Engineer: The target is the bacterial stage V sporulation protein G: MDVTDAKVYPVKDSKNKIRAYAHIVLNEALRLSGLKVIEGENGLFVGYPSEKGQDGKYHSLFNPITRESRNIIQDVVLENYERAIAAVL

The starting binder is a 94-residue minibinder: SNAADGITIELEAYRDKGRYYAVLSLYDKDGNMMTMMTLRIKSKNAVLAMRKFFKDNPEMLEEFVDSPKELGELTAAIVKELDKLAAALAAANQ

Co-folded model of the target and the binder:
Amino acid sequence: MDVTDAKVYPVKDSKNKIRAYAHIVLNEALRLSGLKVIEGENGLFVGYPSEKGQDGKYHSLFNPITRESRNIIQDVVLENYERAIAAVL
Amino acid sequence: SNAADGITIELEAYRDKGRYYAVLSLYDKDGNMMTMMTLRIKSKNAVLAMRKFFKDNPEMLEEFVDSPKELGELTAAIVKELDKLAAALAAANQ
């Protein structure tokens, strides 16, 4: 699995700890959207998207199912977030 | 993996290439993933950092519950599971 692109979209008026939304591109072929960057006092989180259906049941849109893929996505998203924040400062 | 209001809490913690990870996954009563949140930090305190985050920021869990009472219960359950994981890691590091 190769993350060939990532874009991070900072949130300007954050009343919660969500600081950005992101998408990634896998193998130059598949875009996955709805990733969140969440800021805690001691570190950054990456959150994965789910939907709550009208029946009250949740449906994950996507998530990594291996430690390796999770680490790759985390690193690429957070690196792009830090770069995007540095460009605004 | 204690359930609060039918929510299952799954936690994972590990080290990889000088970074420390803590992963929270929540599942509804039917086993569907409600969220996955992954924390990465440089120090070995990722589980404690996640614990502090949810204790101080329970509003990040509001979308998963229907009332402030349930929010308090879910937050407390997550903190309890993080305490259990922290204790297990400390014992294994003997």

Where do they meet?

Analyst: The binder's third strand pairs with the target strand running from L44 to Y48. The binder's sheet also meets the target helix carrying R67, R70, N71 and Q74, while its helices cover target K17, I38 and F45 and reach Y58. All structures and binding effects here are model predictions, with nothing measured. Each round is compared with the template, the best design so far.

Engineer: The first round is N32D. This binder loop asparagine rests against target Y58.

Analyst: Predicted binding is about the same. The aspartate leaves Y58 and only grazes target H59, while binder M33 and M34 gain backbone hydrogen bonds with target S60. The loop seems able to trade one set of contacts for another.

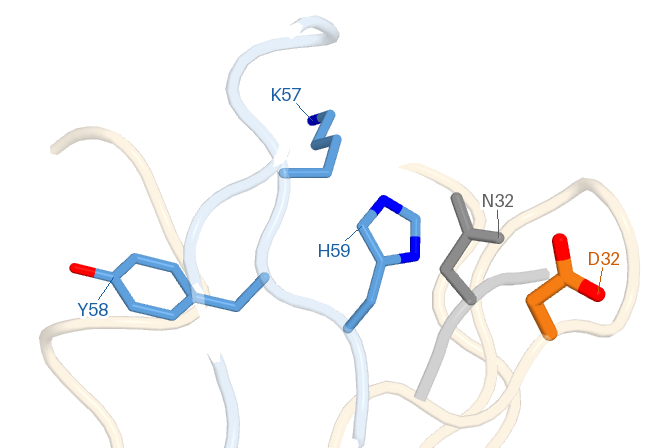
N32D near target K57, Y58 and H59, with the old side chain gray, the new one orange and target residues blue. Only one of the repeated predictions is pictured each time, with dashes for its possible hydrogen bonds; the text counts only contacts that most of the models share.

Engineer: What about E12K? The glutamate, on the binder's first strand, forms salt bridges with target R67 and R70.

Analyst: The calculation has no real preference. The bridges are gone and the lysine sits near the like-charged R70, so those ion pairs apparently contribute little, perhaps because water competes for them.

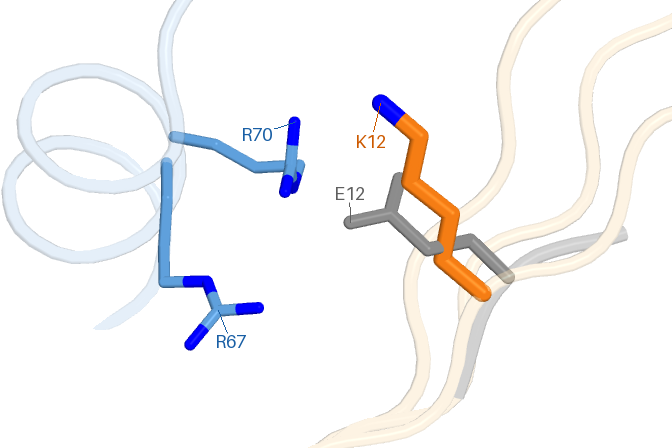
E12K with target R67 and R70.

Engineer: Next is M36G, in the binder's third strand. The methionine pairs its backbone with target Y48 and packs against Y48, N63 and P64.

Analyst: It is strongly disfavored by the calculation, and no reliable bound arrangement emerges. Glycine removes the side-chain packing and makes the backbone more flexible, and either could undermine the strand pairing.

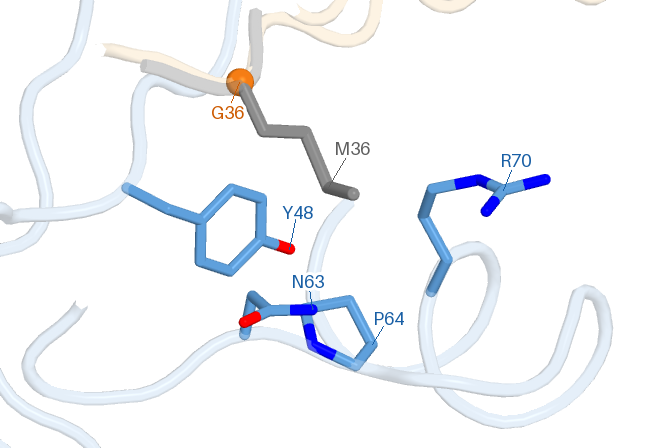
M36G laid onto the earlier design's pose, with target Y48, N63, P64 and R70.

Engineer: And F64L? That phenylalanine, in the binder's second helix, leans on target Y58.

Analyst: The prediction hardly moves. Leucine also packs against Y58, which suggests that a nonpolar side chain suffices without an aromatic ring.

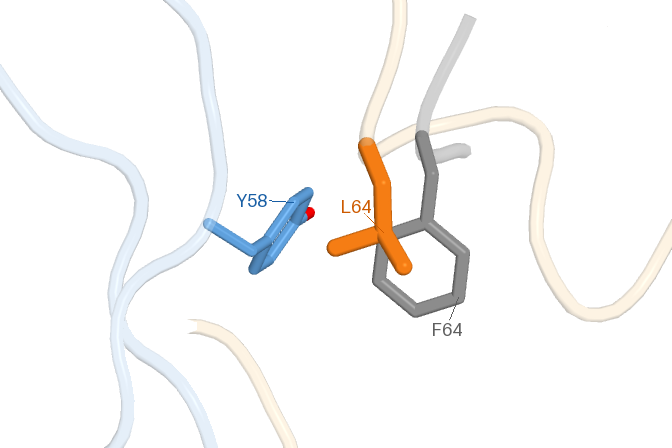
F64L with target Y58.

Engineer: In the binder's first helix, M50 lies against target F45. What does M50W do?

Analyst: It gives a far poorer predicted binder, whose placement on the target is uncertain. There are no trustworthy new contacts to read, but a bulky, rigid indole probably cannot fit where flexible methionine does.

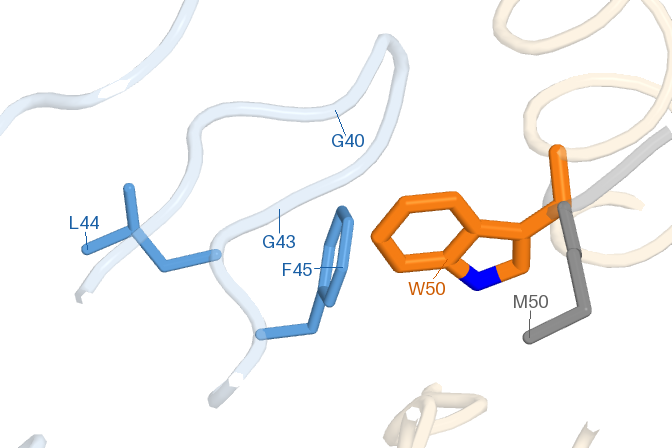
M50W with target G40, G43, L44 and F45.

Engineer: F53L is in the same helix. The phenylalanine touches target K17, I38, G40 and F45.

Analyst: The calculation disfavors it heavily. Of those partners, leucine keeps only F45, and across the interface binder Y14 and T38 lose contacts with the target helix. The broad ring seems necessary to span this patch and may help seat the whole binder.

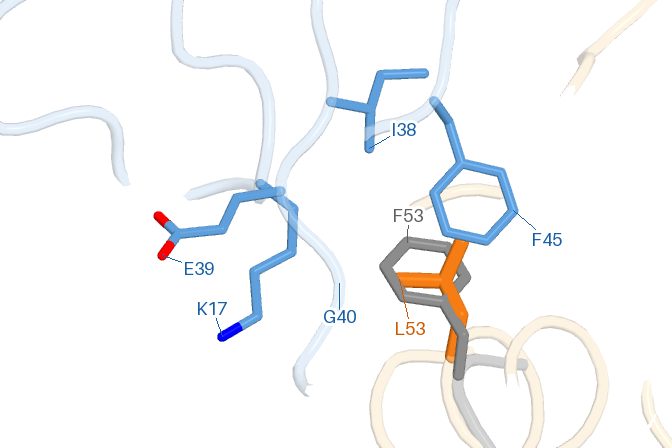
F53L with target K17, I38, E39, G40 and F45.

Engineer: How about K42R? This binder loop lysine makes no lasting contact with the target.

Analyst: That is a better predicted binder, and it becomes the template. The arginine has no steady partner either. Binder R40 gains packing against target D75, but the contacts don't really explain the improvement.

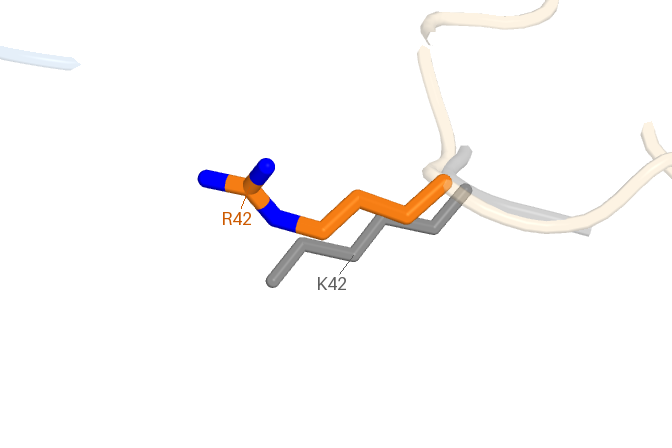
K42R, with no target residue close enough to be drawn.

Engineer: Now M37F, on the binder's third strand. The methionine only skims target I38, F45, V46 and G47.

Analyst: It is disfavored by the calculation. The ring does pack against target I38, but binder D28, N32 and M34 lose contacts with target Y58. Similar shifts are harmless with N32D, so the cause is unclear; the ring may crowd the paired strands.

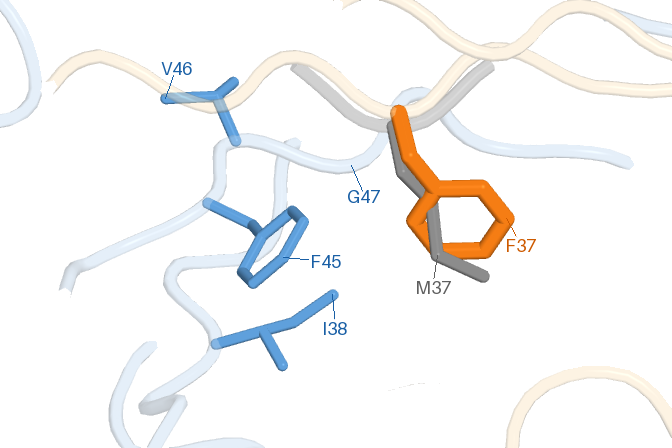
M37F with target I38, F45, V46 and G47.

Engineer: What happens with A49E? The alanine, in the binder's first helix, just brushes target N42.

Analyst: The result is a poorer predicted binder. Glutamate packs against N42 and hydrogen-bonds to it, but also lies near the negative target E41. A long acidic side chain may cost more beside this loop than its new bonds repay.

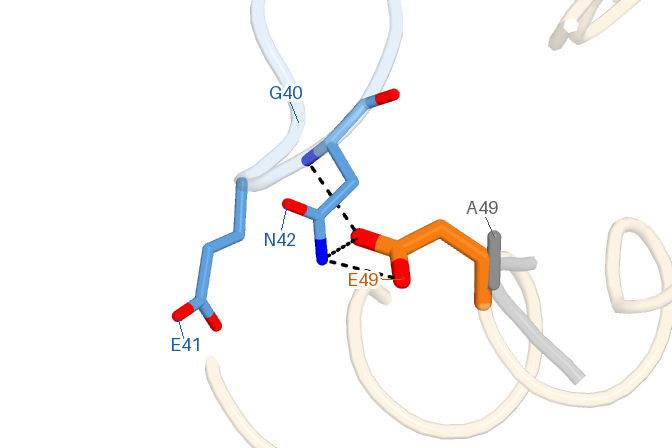
A49E with target G40, E41 and N42.

Engineer: Then L39Y. This leucine in the binder's third strand sits against target G43, L44 and F45.

Analyst: The calculation disfavors it by a wide margin. Tyrosine keeps those partners and adds hydrogen bonds to the backbone of target N42 and G43. However, binder T38 loses a hydrogen bond to target V46 and its packing on R70, so the larger ring probably pushes the strand out of place.

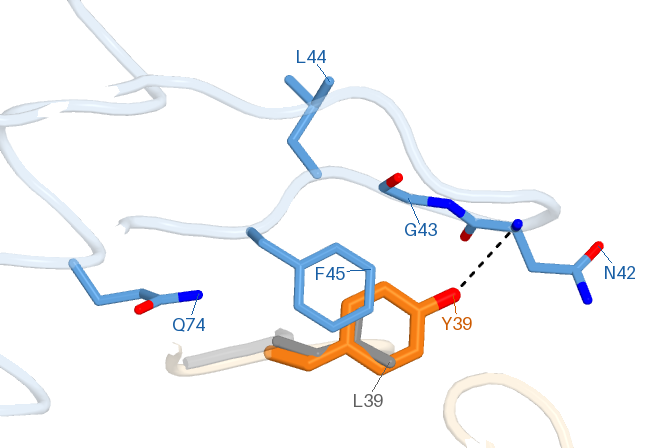
L39Y with target N42, G43, L44, F45 and Q74.

Engineer: What of M60I, in the binder's second helix? The methionine contacts target K17 and I38.

Analyst: It comes out level with the template in the prediction. Isoleucine keeps target I38 and exchanges K17 for N16 and I18. A different nonpolar shape appears to cover this patch equally well.

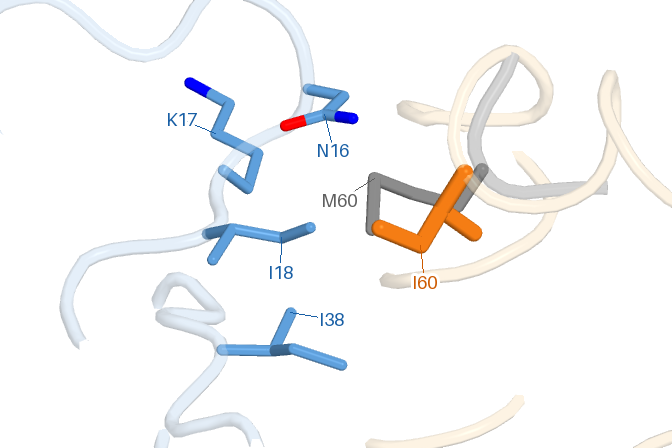
M60I with target N16, K17, I18 and I38.

Engineer: Take T38M, in the binder's third strand. The threonine pairs its backbone with target V46, packs against R70, and hydrogen-bonds to Q74 and, through its hydroxyl, to V46.

Analyst: It is neither favored nor disfavored by the calculation. Methionine retains the backbone bonds to V46 and Q74 and packs against R70 and Q74. The hydroxyl's bonds seem replaceable by packing.

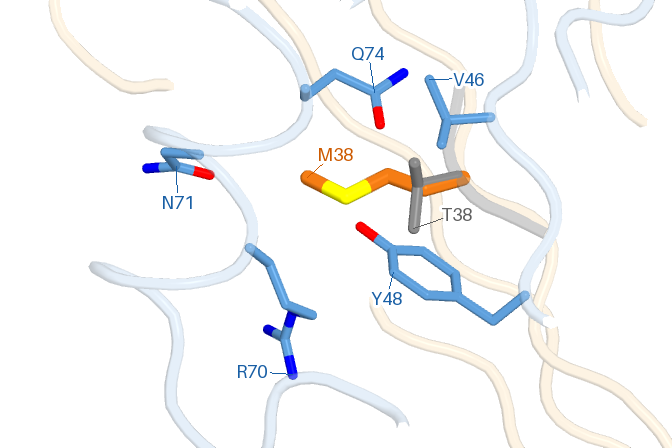
T38M with target V46, Y48, R70, N71 and Q74.

Engineer: And M60D? The template still has methionine there, against target K17 and I38.

Analyst: This is a much poorer predicted binder. Aspartate touches K17 and hydrogen-bonds to its backbone, but loses target I38. Since isoleucine is tolerated, the likely problem is a short, charged group where nonpolar cover is needed.

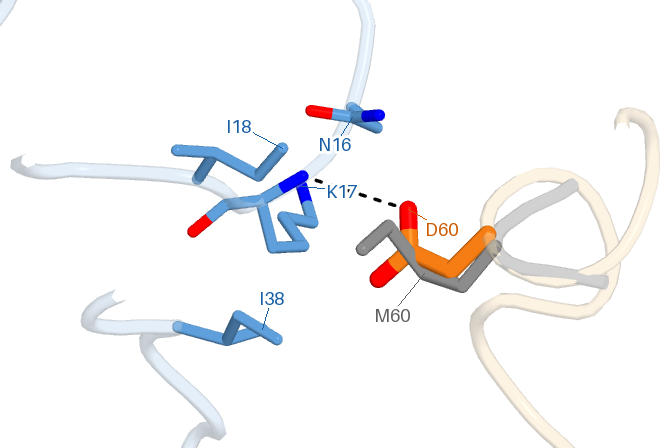
M60D with target N16, K17, I18 and I38.

Engineer: I41S changes the end of the binder's third strand, where isoleucine lightly touches target N42 and G43.

Analyst: It is favored by the calculation, so the template now carries I41S+K42R. Serine makes just as little contact, but its neighbors gain. Binder R40 pairs its backbone with target L44, and binder R42 hydrogen-bonds to the backbone of target G40 and E41. The smaller residue may let this turn settle against the target.

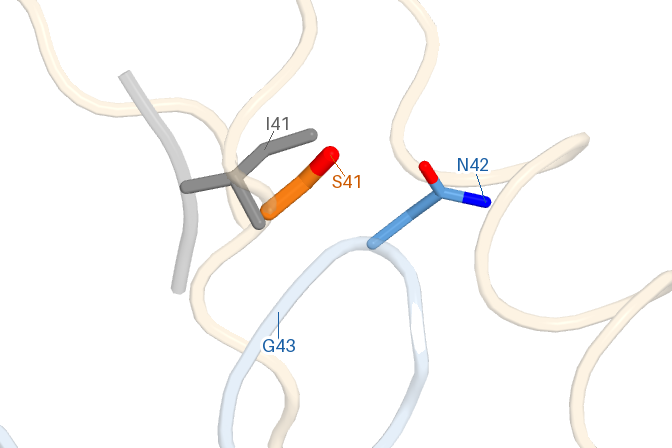
I41S with target N42 and G43.

Engineer: How does A49E fare on this template? The binder's alanine again only grazes target N42.

Analyst: Here it is a far poorer predicted binder. Glutamate packs against N42 without the earlier hydrogen bonds. It shows no close approach to target E41 this time, so repulsion alone cannot explain both results; limited room may matter too.

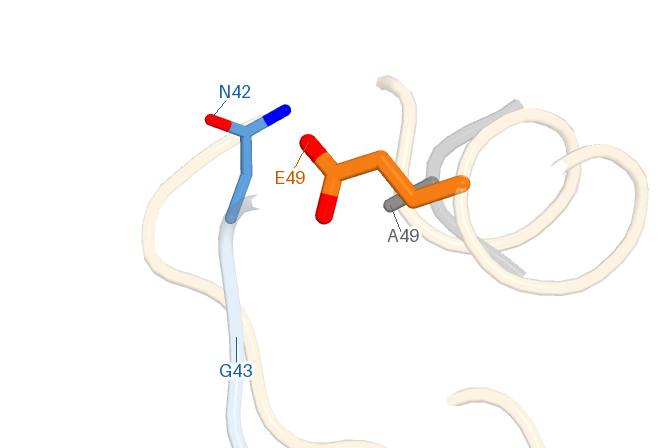
A49E with target N42 and G43.

Engineer: And T38M on this template? The binder's threonine still holds target V46, R70 and Q74.

Analyst: Predicted binding is again essentially unchanged. The backbone bonds persist, and methionine lies against target R70, N71 and Q74. There seems to be room for a longer side chain, but no reward for it.

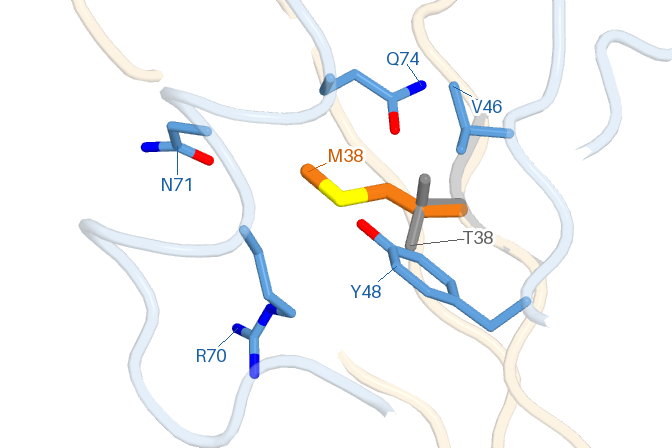
T38M with target V46, Y48, R70, N71 and Q74.

Engineer: What about T38I, replacing that same threonine beside target V46, R70 and Q74?

Analyst: The calculation rates it about even. Isoleucine keeps the backbone bonds and packs against target Y48, R70 and Q74. All three side chains share those bonds, which probably matter more than the hydroxyl.

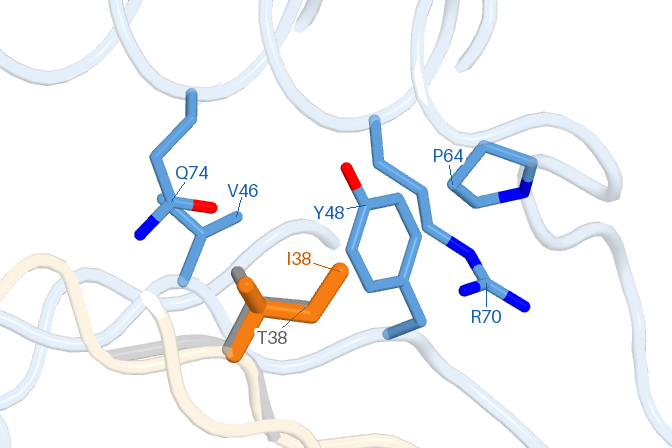
T38I with target V46, Y48, P64, R70 and Q74.

Engineer: Which design is best overall?

Analyst: The one carrying I41S+K42R, a far better predicted binder than the start, with a confidently modelled interface: SNAADGITIELEAYRDKGRYYAVLSLYDKDGNMMTMMTLRSRSKNAVLAMRKFFKDNPEMLEEFVDSPKELGELTAAIVKELDKLAAALAAANQ

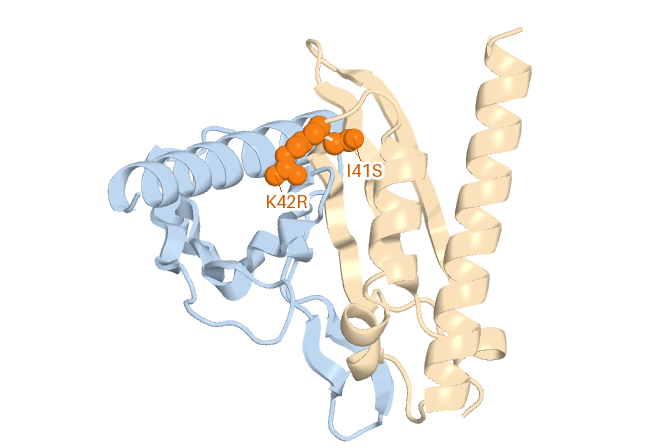
The whole final complex, with the target pale blue, the binder pale orange and the changed side chains as orange spheres.

Engineer: So what does this target want from a binder?

Analyst: The predictions favor a strand paired with target L44, V46 and Y48 through binder R40, T38 and M36, surrounded by closely fitted nonpolar side chains. On the binder, that means methionine at 36, leucine at 39 and methionine at 50 against target F45, phenylalanine at 53, and methionine or isoleucine at 60 over target I38. They also favor serine at 41 and arginine at 42, beside the target's G40 to G43 turn. Binder positions 12, 32, 38 and 64 tolerate the substitutions tried.

The calculation disfavors larger aromatics at binder positions 37, 39 and 50, shrinking 36 or 53, and acidic residues at 49 or 60. In these predictions, an added hydrogen bond does not rescue a side chain that otherwise suits its surroundings poorly.